# Substitutions in a minibinder against ribosomal protein uS8

Target, small ribosomal subunit protein uS8: MTDPVADMLTRVRNASREKRREVDMPSSKLKVEIARIFKEEGFIKEYRVLMAGSKKEILKDDRDVSGKYRVLRIFLRYGSRGEEMIGGIQRVSKPGRRIYVASNEIRRDHRMPILSTSQGIMSGFECRRKGIGGELLCRVW

Starting design, a 65-residue minibinder: GEKPISKKDFDRIAEKVFSHQFAEANLAWRKHPKKGVTAAHLLKAAKSLPKEKREKLKKILKEIQ

Predicted complex (target, then binder):
């Protein structure tokens, strides 16, 4: 009905501005992949996928994922003087107006693009390296 | 002091040097809004990077200075 990626980005941005330790949201494979990239580039400290209500981390074993809904927990990161490690986040492609870019349209920009591609979710850096384009989900800086 | 790094040069440095630590590059950039980011600021931000990244930064900074 709405935009789950935009909801994720809003929750992360608000939690960072409020200097919270962590923020929760309904988990999805797409959100987990975005969180992975946020962690890989230093924007967040860590992320975990938990079973709702138990706070227990979901193991990779299928028996530990018993069909209950999952919570994505993002642990926010701050600089040594309390600075937000996330300066900004922009939702780009939206339901109702998808934005696609070719690899040669991905310019160098300090606002790191994150794309959904045929080979998975990746940063614009990796997209240029691989020569592939995709849907421009968001930028983070 | 040194001259501020242009946005174009900063974007290049952030991508080529600060991959996997892009948040640190962006923090350095926004910490100096009035006078801009200098080579010294980027070298300080890079202290936690691997040696090959720090050497790559020094090479790029020499080329643009």
């Amino acid at each position: 009905m709405t935009d789950p990626v935009a909801d994720m980005l809003t929750r992360v941005r608000n939690a960072s501005r409020e200097k919270r330790r962590e923020v929760d949201m309904p988990s999805s494979k797409l959100k987990v992949e975005i969180a992975r990239i946020f962690k890989e580039e230093g924007f967040i400290k860590e992320y975990r996928v938990l079973m709702a209500g138990s706070k227990k981390e979901i193991l990779k074993d299928d028996r530990d994922v018993s069909g209950k809904y999952r919570v994505l927990r993002i642990f926010l990161r701050y600089g040594s003087r309390g600075e937000e490690m996330i300066g900004g986040i922009q939702r780009v492609s939206k339901p109702g107006r998808r934005i696609y870019v070719a690899s040669n349209e991905i310019r160098r920009d300090h606002r790191m693009p994150i794309l959904s591609t045929s080979q998975g979710i990746m940063s614009g850096f990796e997209c240029r390296r691989k020569g592939i384009g995709g849907e421009l989900l968001c930028r983070v800086w | 002091g040194e001259k501020p790094i242009s946005k174009k040069d900063f974007d290049r440095i952030a991508e080529k040097v600060f991959s996997h630590q892009f948040a640190e590059a962006n923090l350095a950039w926004r910490k100096h809004p009035k006078k801009g980011v200098t080579a010294a600021h980027l070298l300080k931000a890079a202290k936690s990077l691997p040696k090959e990244k720090r050497e790559k930064l020094k090479k790029i900074l020499k080329e643009i200075q």

The site on uS8 combines hydrophobic side chains (F43, M85, M112, F125, W141) with charged ones and exposed backbone. The binder's first helix lies against the target loop R108–H110 and reaches target F125 and R128. A short binder loop passes target E41 and leads into the second helix, which runs from target F43 and M112 toward target residues 83–87.

Every effect is judged from a predicted interface, so structures and outcomes alike are computed, not measured. Each variant is made from the running best, initially the starting design, and compared with it. All substitutions are in the binder.

## 1. F to Y at position 18, H to R at position 20

The modelled interaction gets weaker, and the starting design stays. Both positions are in the binder's loop. Y18 only grazes target E41, as F18 does, and R20 keeps the backbone hydrogen bond to that residue. These unchanged contacts do not explain the loss.

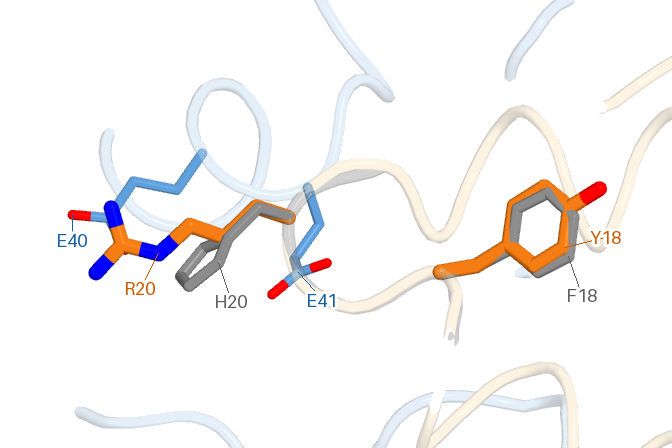
H to R at position 20 and F to Y at position 18, with old side chains in gray, new ones in orange, and target E40 and E41 in blue. These views use one predicted model apiece and draw its polar contacts as dashes; the text counts only contacts that most of the models share.

## 2. K to E at position 16, A to S at position 23

This variant scores above the starting design and becomes the running best. In the first helix, K16 puts a positive charge near target R108, whereas E16 packs against it and forms a salt bridge. In the second helix, S23 retains alanine's contacts, touches target M85, and adds hydrogen bonds to target R77 and the backbone of target E41 and G42. Either change could account for the gain.

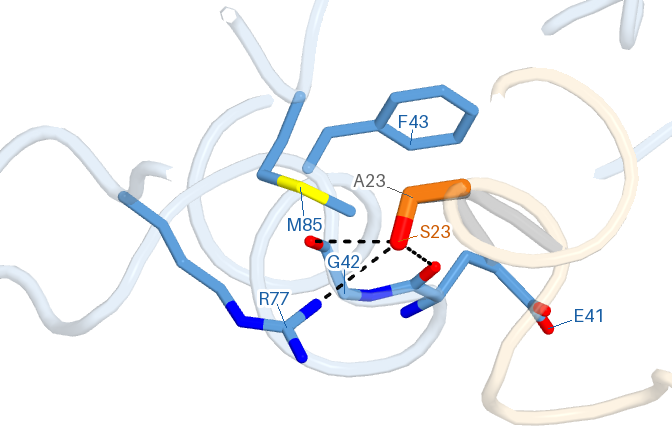
A to S at position 23, with target E41, G42, F43, R77 and M85.

## 3. S to G at position 19, H to G at position 20

The modelled interface deteriorates sharply, and neither substitution is kept. Loop position 19 still brushes target E41, position 20 keeps its backbone hydrogen bond, and binder K7 even gains a salt bridge with target D109. The contacts offer no explanation, though two adjacent glycines may make the loop too flexible.

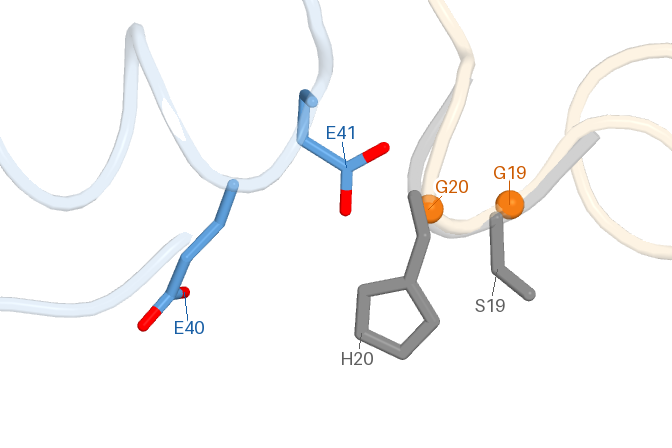
H to G at position 20 and S to G at position 19, beside target E40 and E41.

## 4. E to N at position 15

The variant scores about level with the running best, which is retained. E15, in the first helix, forms salt bridges with target R108 and R128 and rests on target F125. N15 gives these up but still packs against target R108 and hydrogen bonds to the backbone of target R108 and D109. Binder D11 and R12 also lose their close approaches to like charges, so gains and losses may cancel.

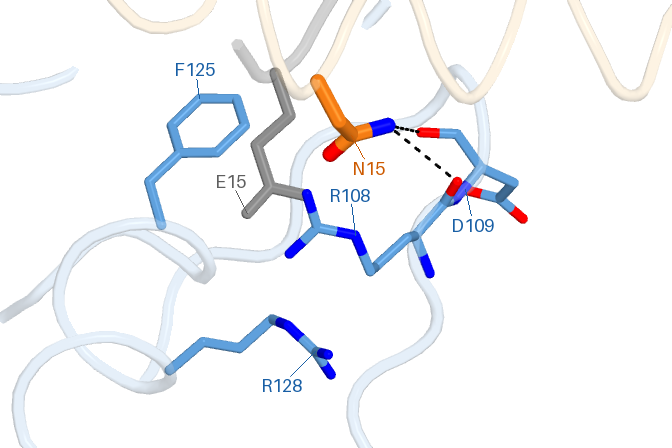
E to N at position 15, with target R108, D109, F125 and R128.

## 5. E to W at position 15, R to M at position 30

The calculation strongly disfavors this pair, and it is dropped. W15 spreads over a broad target patch that includes I106, P113 and F125, but it cannot form glutamate's salt bridges. In the second helix, R30 hydrogen bonds to the backbone of target E84 and lies against target G87, while M30 finds no lasting contact. Either loss of polar contacts could outweigh the added packing.

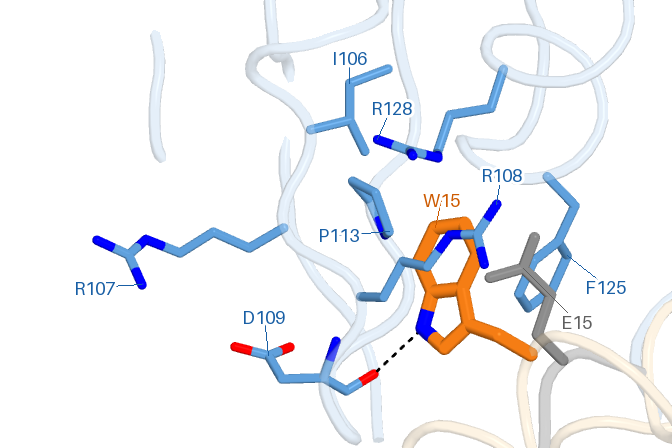
E to W at position 15, among target I106, R108, D109, P113, F125 and R128.

## 6. F to M at position 22

The modelled interaction gets stronger, and M22 joins E16 and S23 in the running best. At the start of the second helix, methionine packs against the same target residues as phenylalanine (E41, F43, H110 and M112) and preserves the backbone hydrogen bonds to target E41. Binder N26 gains a hydrogen bond to target H110. A flexible hydrophobic chain may fit this patch more easily than a rigid ring.

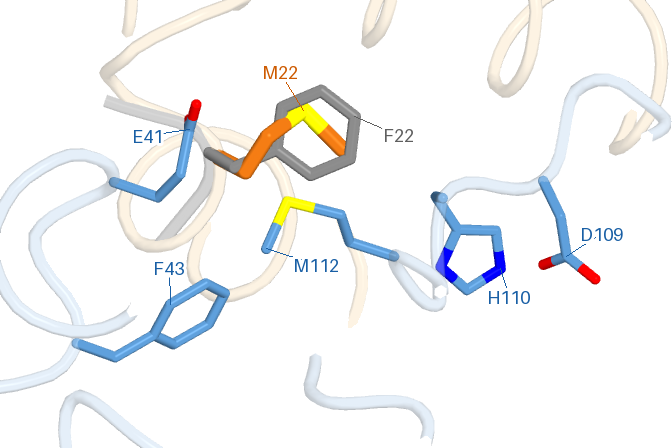
F to M at position 22, with target E41, F43, D109, H110 and M112.

## 7. R to E at position 12, N to L at position 26

This variant scores far below the running best and is discarded. The prediction cannot place it reliably, so only the old contacts are available. R12, in the first helix, lies against the like-charged target R108. N26, in the second, hydrogen bonds to target H110, including its backbone, and touches target W141. Leucine's side chain cannot make those bonds, a plausible cause that this pair does not isolate.

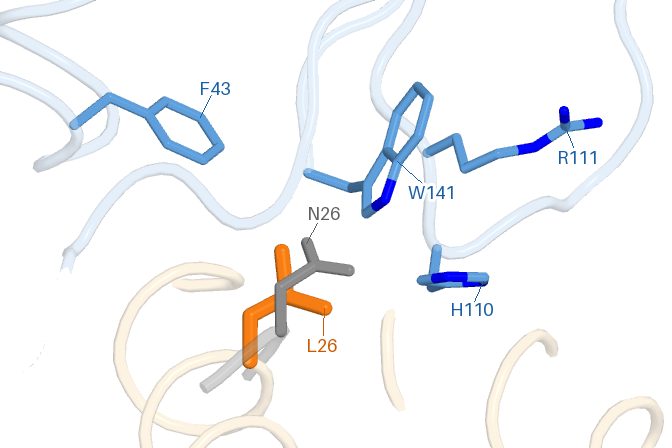
N to L at position 26, with target F43, H110, R111 and W141.

## 8. D to T at position 11, R to M at position 30

The modelled interaction gets much weaker, with no dependable binding position, and the running best stands. D11 and R30 hydrogen bond to the target backbone at H110 and E84 respectively. Replacing both may loosen an anchor on each helix, though their separate shares are unknown.

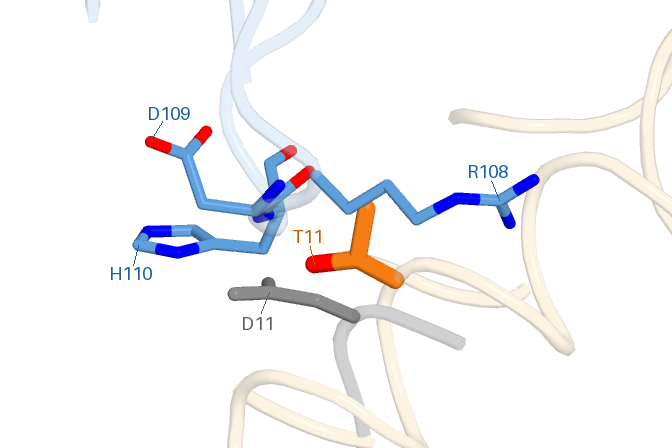
D to T at position 11, beside target R108, D109 and H110.

## 9. E to K at position 15, S to A at position 23

The pair is heavily disfavored by the calculation and is not carried forward. K15 still touches target F125, but puts a positive charge beside target R108 and R128, where glutamate makes salt bridges. A23 loses serine's side-chain hydrogen bonds, and binder N26 loses a bond to target H110. Charge repulsion is a likely cause, although the two changes are not separated here.

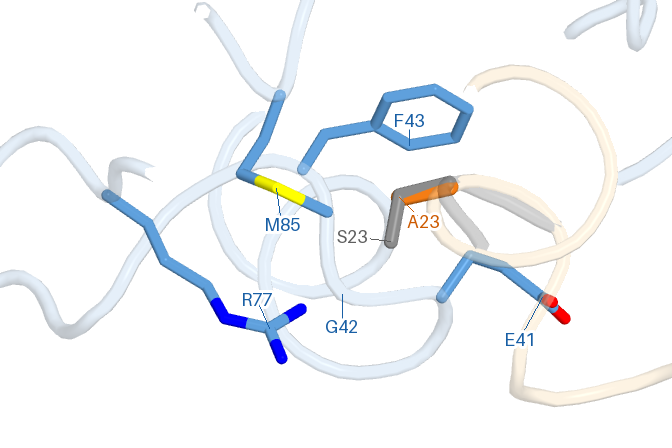
S to A at position 23, with target E41, G42, F43, R77 and M85.

## 10. E to K at position 15, F to Y at position 18

The variant scores far below the running best and is set aside. No reliable complex emerges, so its contacts cannot be read. F18 has only a glancing contact with target E41, whereas E15 pairs with target R108 and R128. That makes the charge reversal the likelier source of the loss, without ruling out the tyrosine.

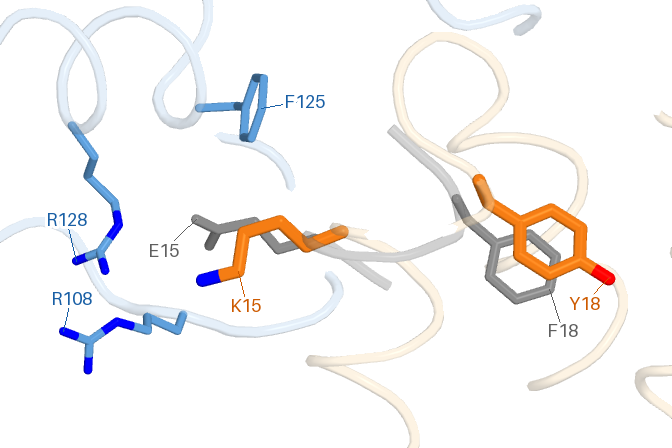
E to K at position 15 and F to Y at position 18, with target R108, F125 and R128.

## 11. E to Y at position 15

The modelled interface deteriorates, so E15 stays. Tyrosine lies against target R108, F125 and R128 and hydrogen bonds to the last of these, but the salt bridges are gone. Target H110 gains a hydrogen bond with binder D11 and loses one with binder N26. A bulky neutral ring seems to compensate for the missing charge less well than the small asparagine does.

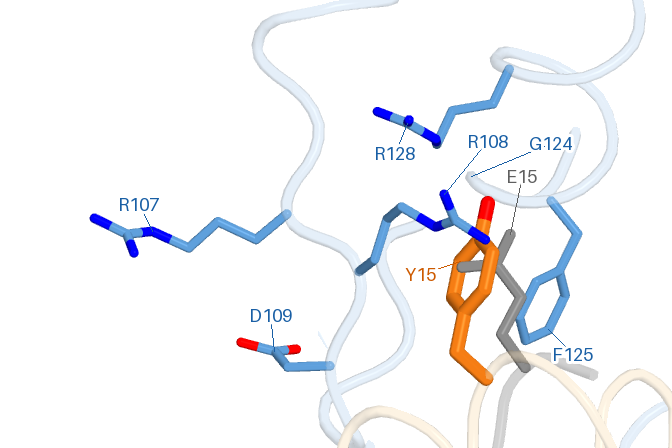
E to Y at position 15, among target R108, D109, F125 and R128.

## 12. H to G at position 20, S to A at position 23

The modelled interface improves, giving a running best with E16, G20, M22 and the original A23. G20 keeps the backbone hydrogen bond to target E41. A23 gives up serine's extra hydrogen bonds but remains against target G42 and F43. Elsewhere, binder A14 now meets target H110 and binder M22 reaches target F125, while binder E15 stops packing against target R108.

The smaller side chains may let the helices settle differently, but neither substitution can be credited alone. The contrast with variant 3 suggests that glycine at position 20 is acceptable when S19 remains.

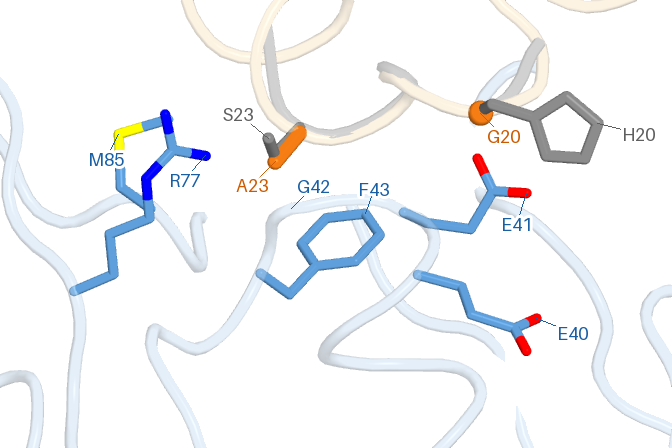
S to A at position 23 and H to G at position 20, with target E40, E41, G42, F43, R77 and M85.

## 13. N to D at position 26, L to V at position 27

The calculation strongly disfavors this variant and cannot settle on its placement, so it is dropped. Aspartate adds a charge and lacks the amide donor with which N26 can bond to the backbone of target H110. Valine is shorter than L27, which rests on target E83 and M85, and is less suited to a helix. Either change could be responsible.

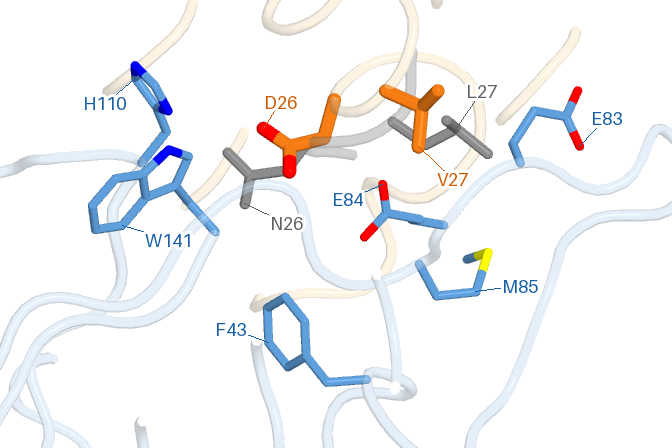
N to D at position 26 and L to V at position 27, overlaid on the earlier design's pose, with target F43, E83, M85, H110 and W141.

## 14. E to N at position 16

The modelled interaction is essentially unchanged, and E16 is retained. N16 loses the salt bridge and hardly reaches target R108, while binder E24 picks up a contact with target M85. The bridge therefore looks dispensable. If position 16 contributes to the gain in variant 2, removing lysine's positive charge may be what counts.

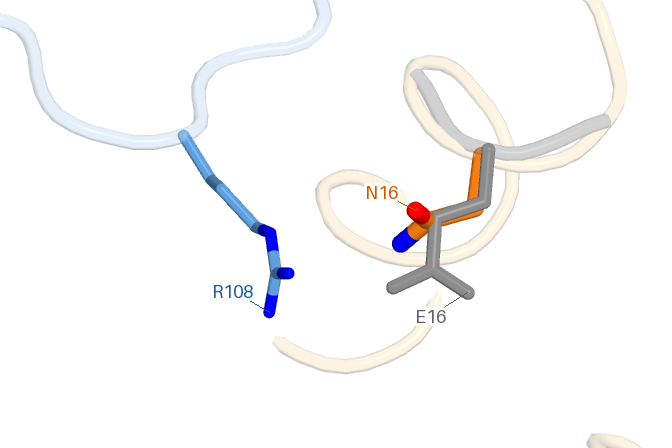
E to N at position 16, beside target R108.

## 15. N to Y at position 26

This variant scores below the running best and is not kept. Y26 packs widely, against target F43, H110, R111, M112 and W141, and hydrogen bonds to the backbone of target M112. However, asparagine's bonds to target H110 disappear, and binder A14 and E16 lose their packing. The large ring may shift the first helix while displacing a well-matched polar contact.

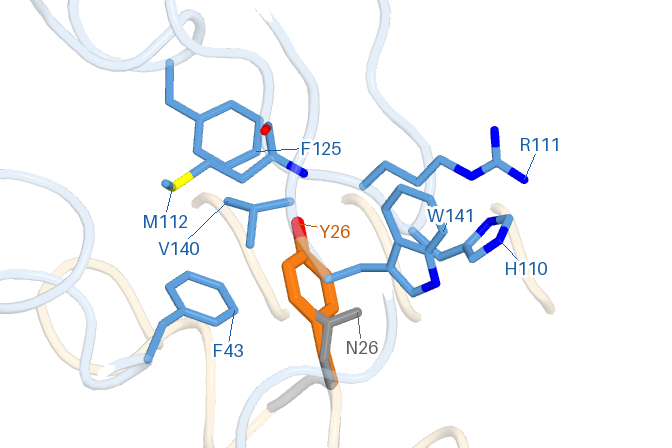
N to Y at position 26, among target F43, H110, R111, M112 and W141.

## 16. N to S at position 26, R to E at position 30

The modelled interaction gets weaker, leaving the running best in place. S26 still touches target W141 but no longer hydrogen bonds to target H110. E30 trades arginine's contacts with target E84 and G87 for a hydrogen bond to target H110 and packing against target W141. Binder K7 and W29 also gain contacts, but the new arrangement apparently does not make up for the old one.

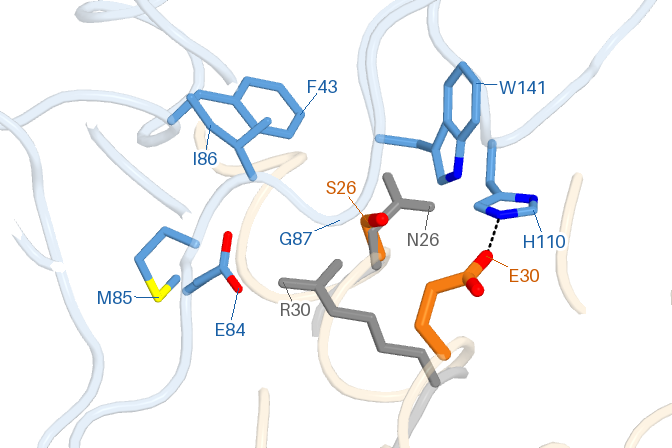
R to E at position 30 and N to S at position 26, with target E84, M85, G87, H110 and W141.

## 17. R to E at position 12

The calculation shows no real preference, and R12 stays. E12 lies against target R108 as arginine does, removing the like-charge pairing without forming a salt bridge. This tolerance suggests that leucine at position 26 is the main problem in variant 7, although the background design differs.

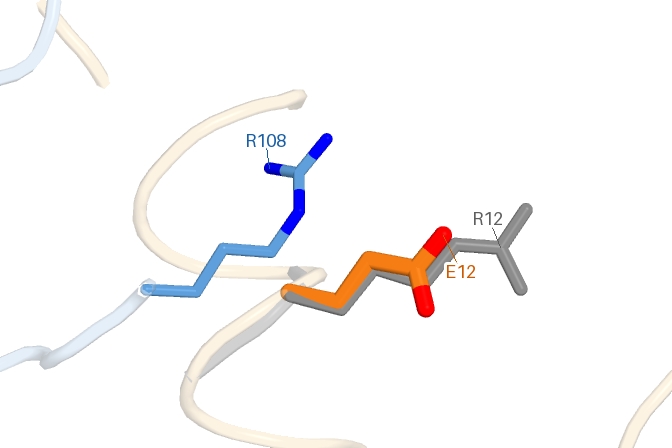
R to E at position 12, beside target R108.

## 18. G to S at position 20, M to R at position 22

The modelled interface deteriorates greatly, and the pair is rejected. S20 keeps the backbone hydrogen bond to target E41. R22 bonds to the backbone of target D109 but loses methionine's packing against target H110 and F125. Binder A14 and N26 each lose a contact with target H110 as well. A charge pressed against the hydrophobic target F43 and M112 is the likelier cause, though it is not tested alone.

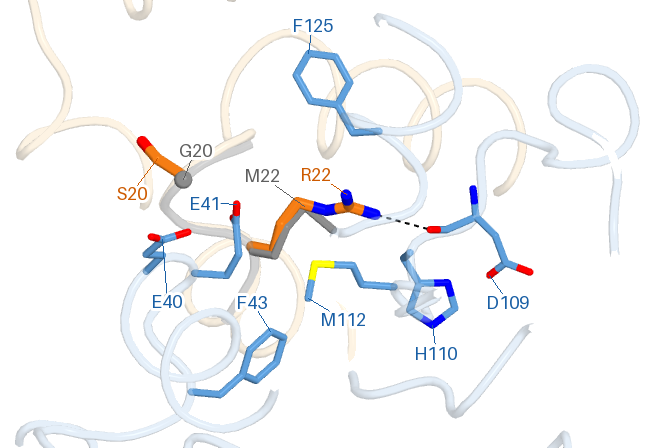
M to R at position 22 and G to S at position 20, with target E41, F43, D109, H110, M112 and F125.

## 19. E to K at position 15

The variant scores far below the running best, which keeps E15. Lysine preserves the contact with target F125 but replaces the salt bridge to target R128 with a positive charge near both target R108 and R128. Because this substitution stands alone, it supports repulsion as the explanation for variants 9 and 10 too.

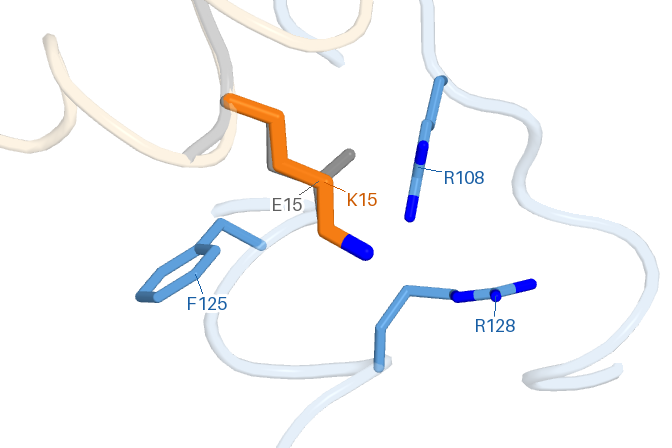
E to K at position 15, with target R108, F125 and R128.

## The final design

The overall best is variant 12: GEKPISKKDFDRIAEEVFSGQMAEANLAWRKHPKKGVTAAHLLKAAKSLPKEKREKLKKILKEIQ

It scores far above the starting design, and its interface is predicted with confidence. It carries K to E at position 16, H to G at position 20 and F to M at position 22, with position 23 back at alanine.

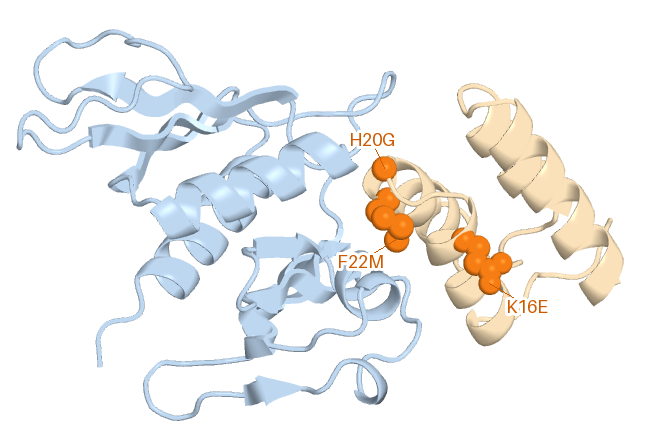
The whole final complex, with the target in pale blue, the binder in pale orange, and side chains that differ from the start as orange spheres.

## What uS8 wants from a binder

At the centre of the interface, the predictions favor a hydrophobic side chain at binder position 22, against target F43, H110, M112 and F125, with methionine preferred to phenylalanine. At position 26 they favor asparagine, whose compact amide hydrogen bonds to target H110. Every variant that replaces it scores lower. The binder backbone from positions 20 to 23 engages target E41, and the best design has small residues at both ends of that stretch.

Facing target R108 and R128, the predictions favor glutamate or asparagine at positions 15 and 16, while position 12 accepts either charge. Binder D11, L27 and R30 are reasonable to keep, although the evidence comes only from paired substitutions. The salt bridges from binder E24 and K31 to target R77 and E83 are untested.

The clearest thing to avoid is lysine at position 15. The calculation also disfavors large aromatic rings at positions 15 and 26, even when they touch more of the target. Paired substitutions add more tentative warnings against arginine at position 22 and adjacent glycines at positions 19 and 20.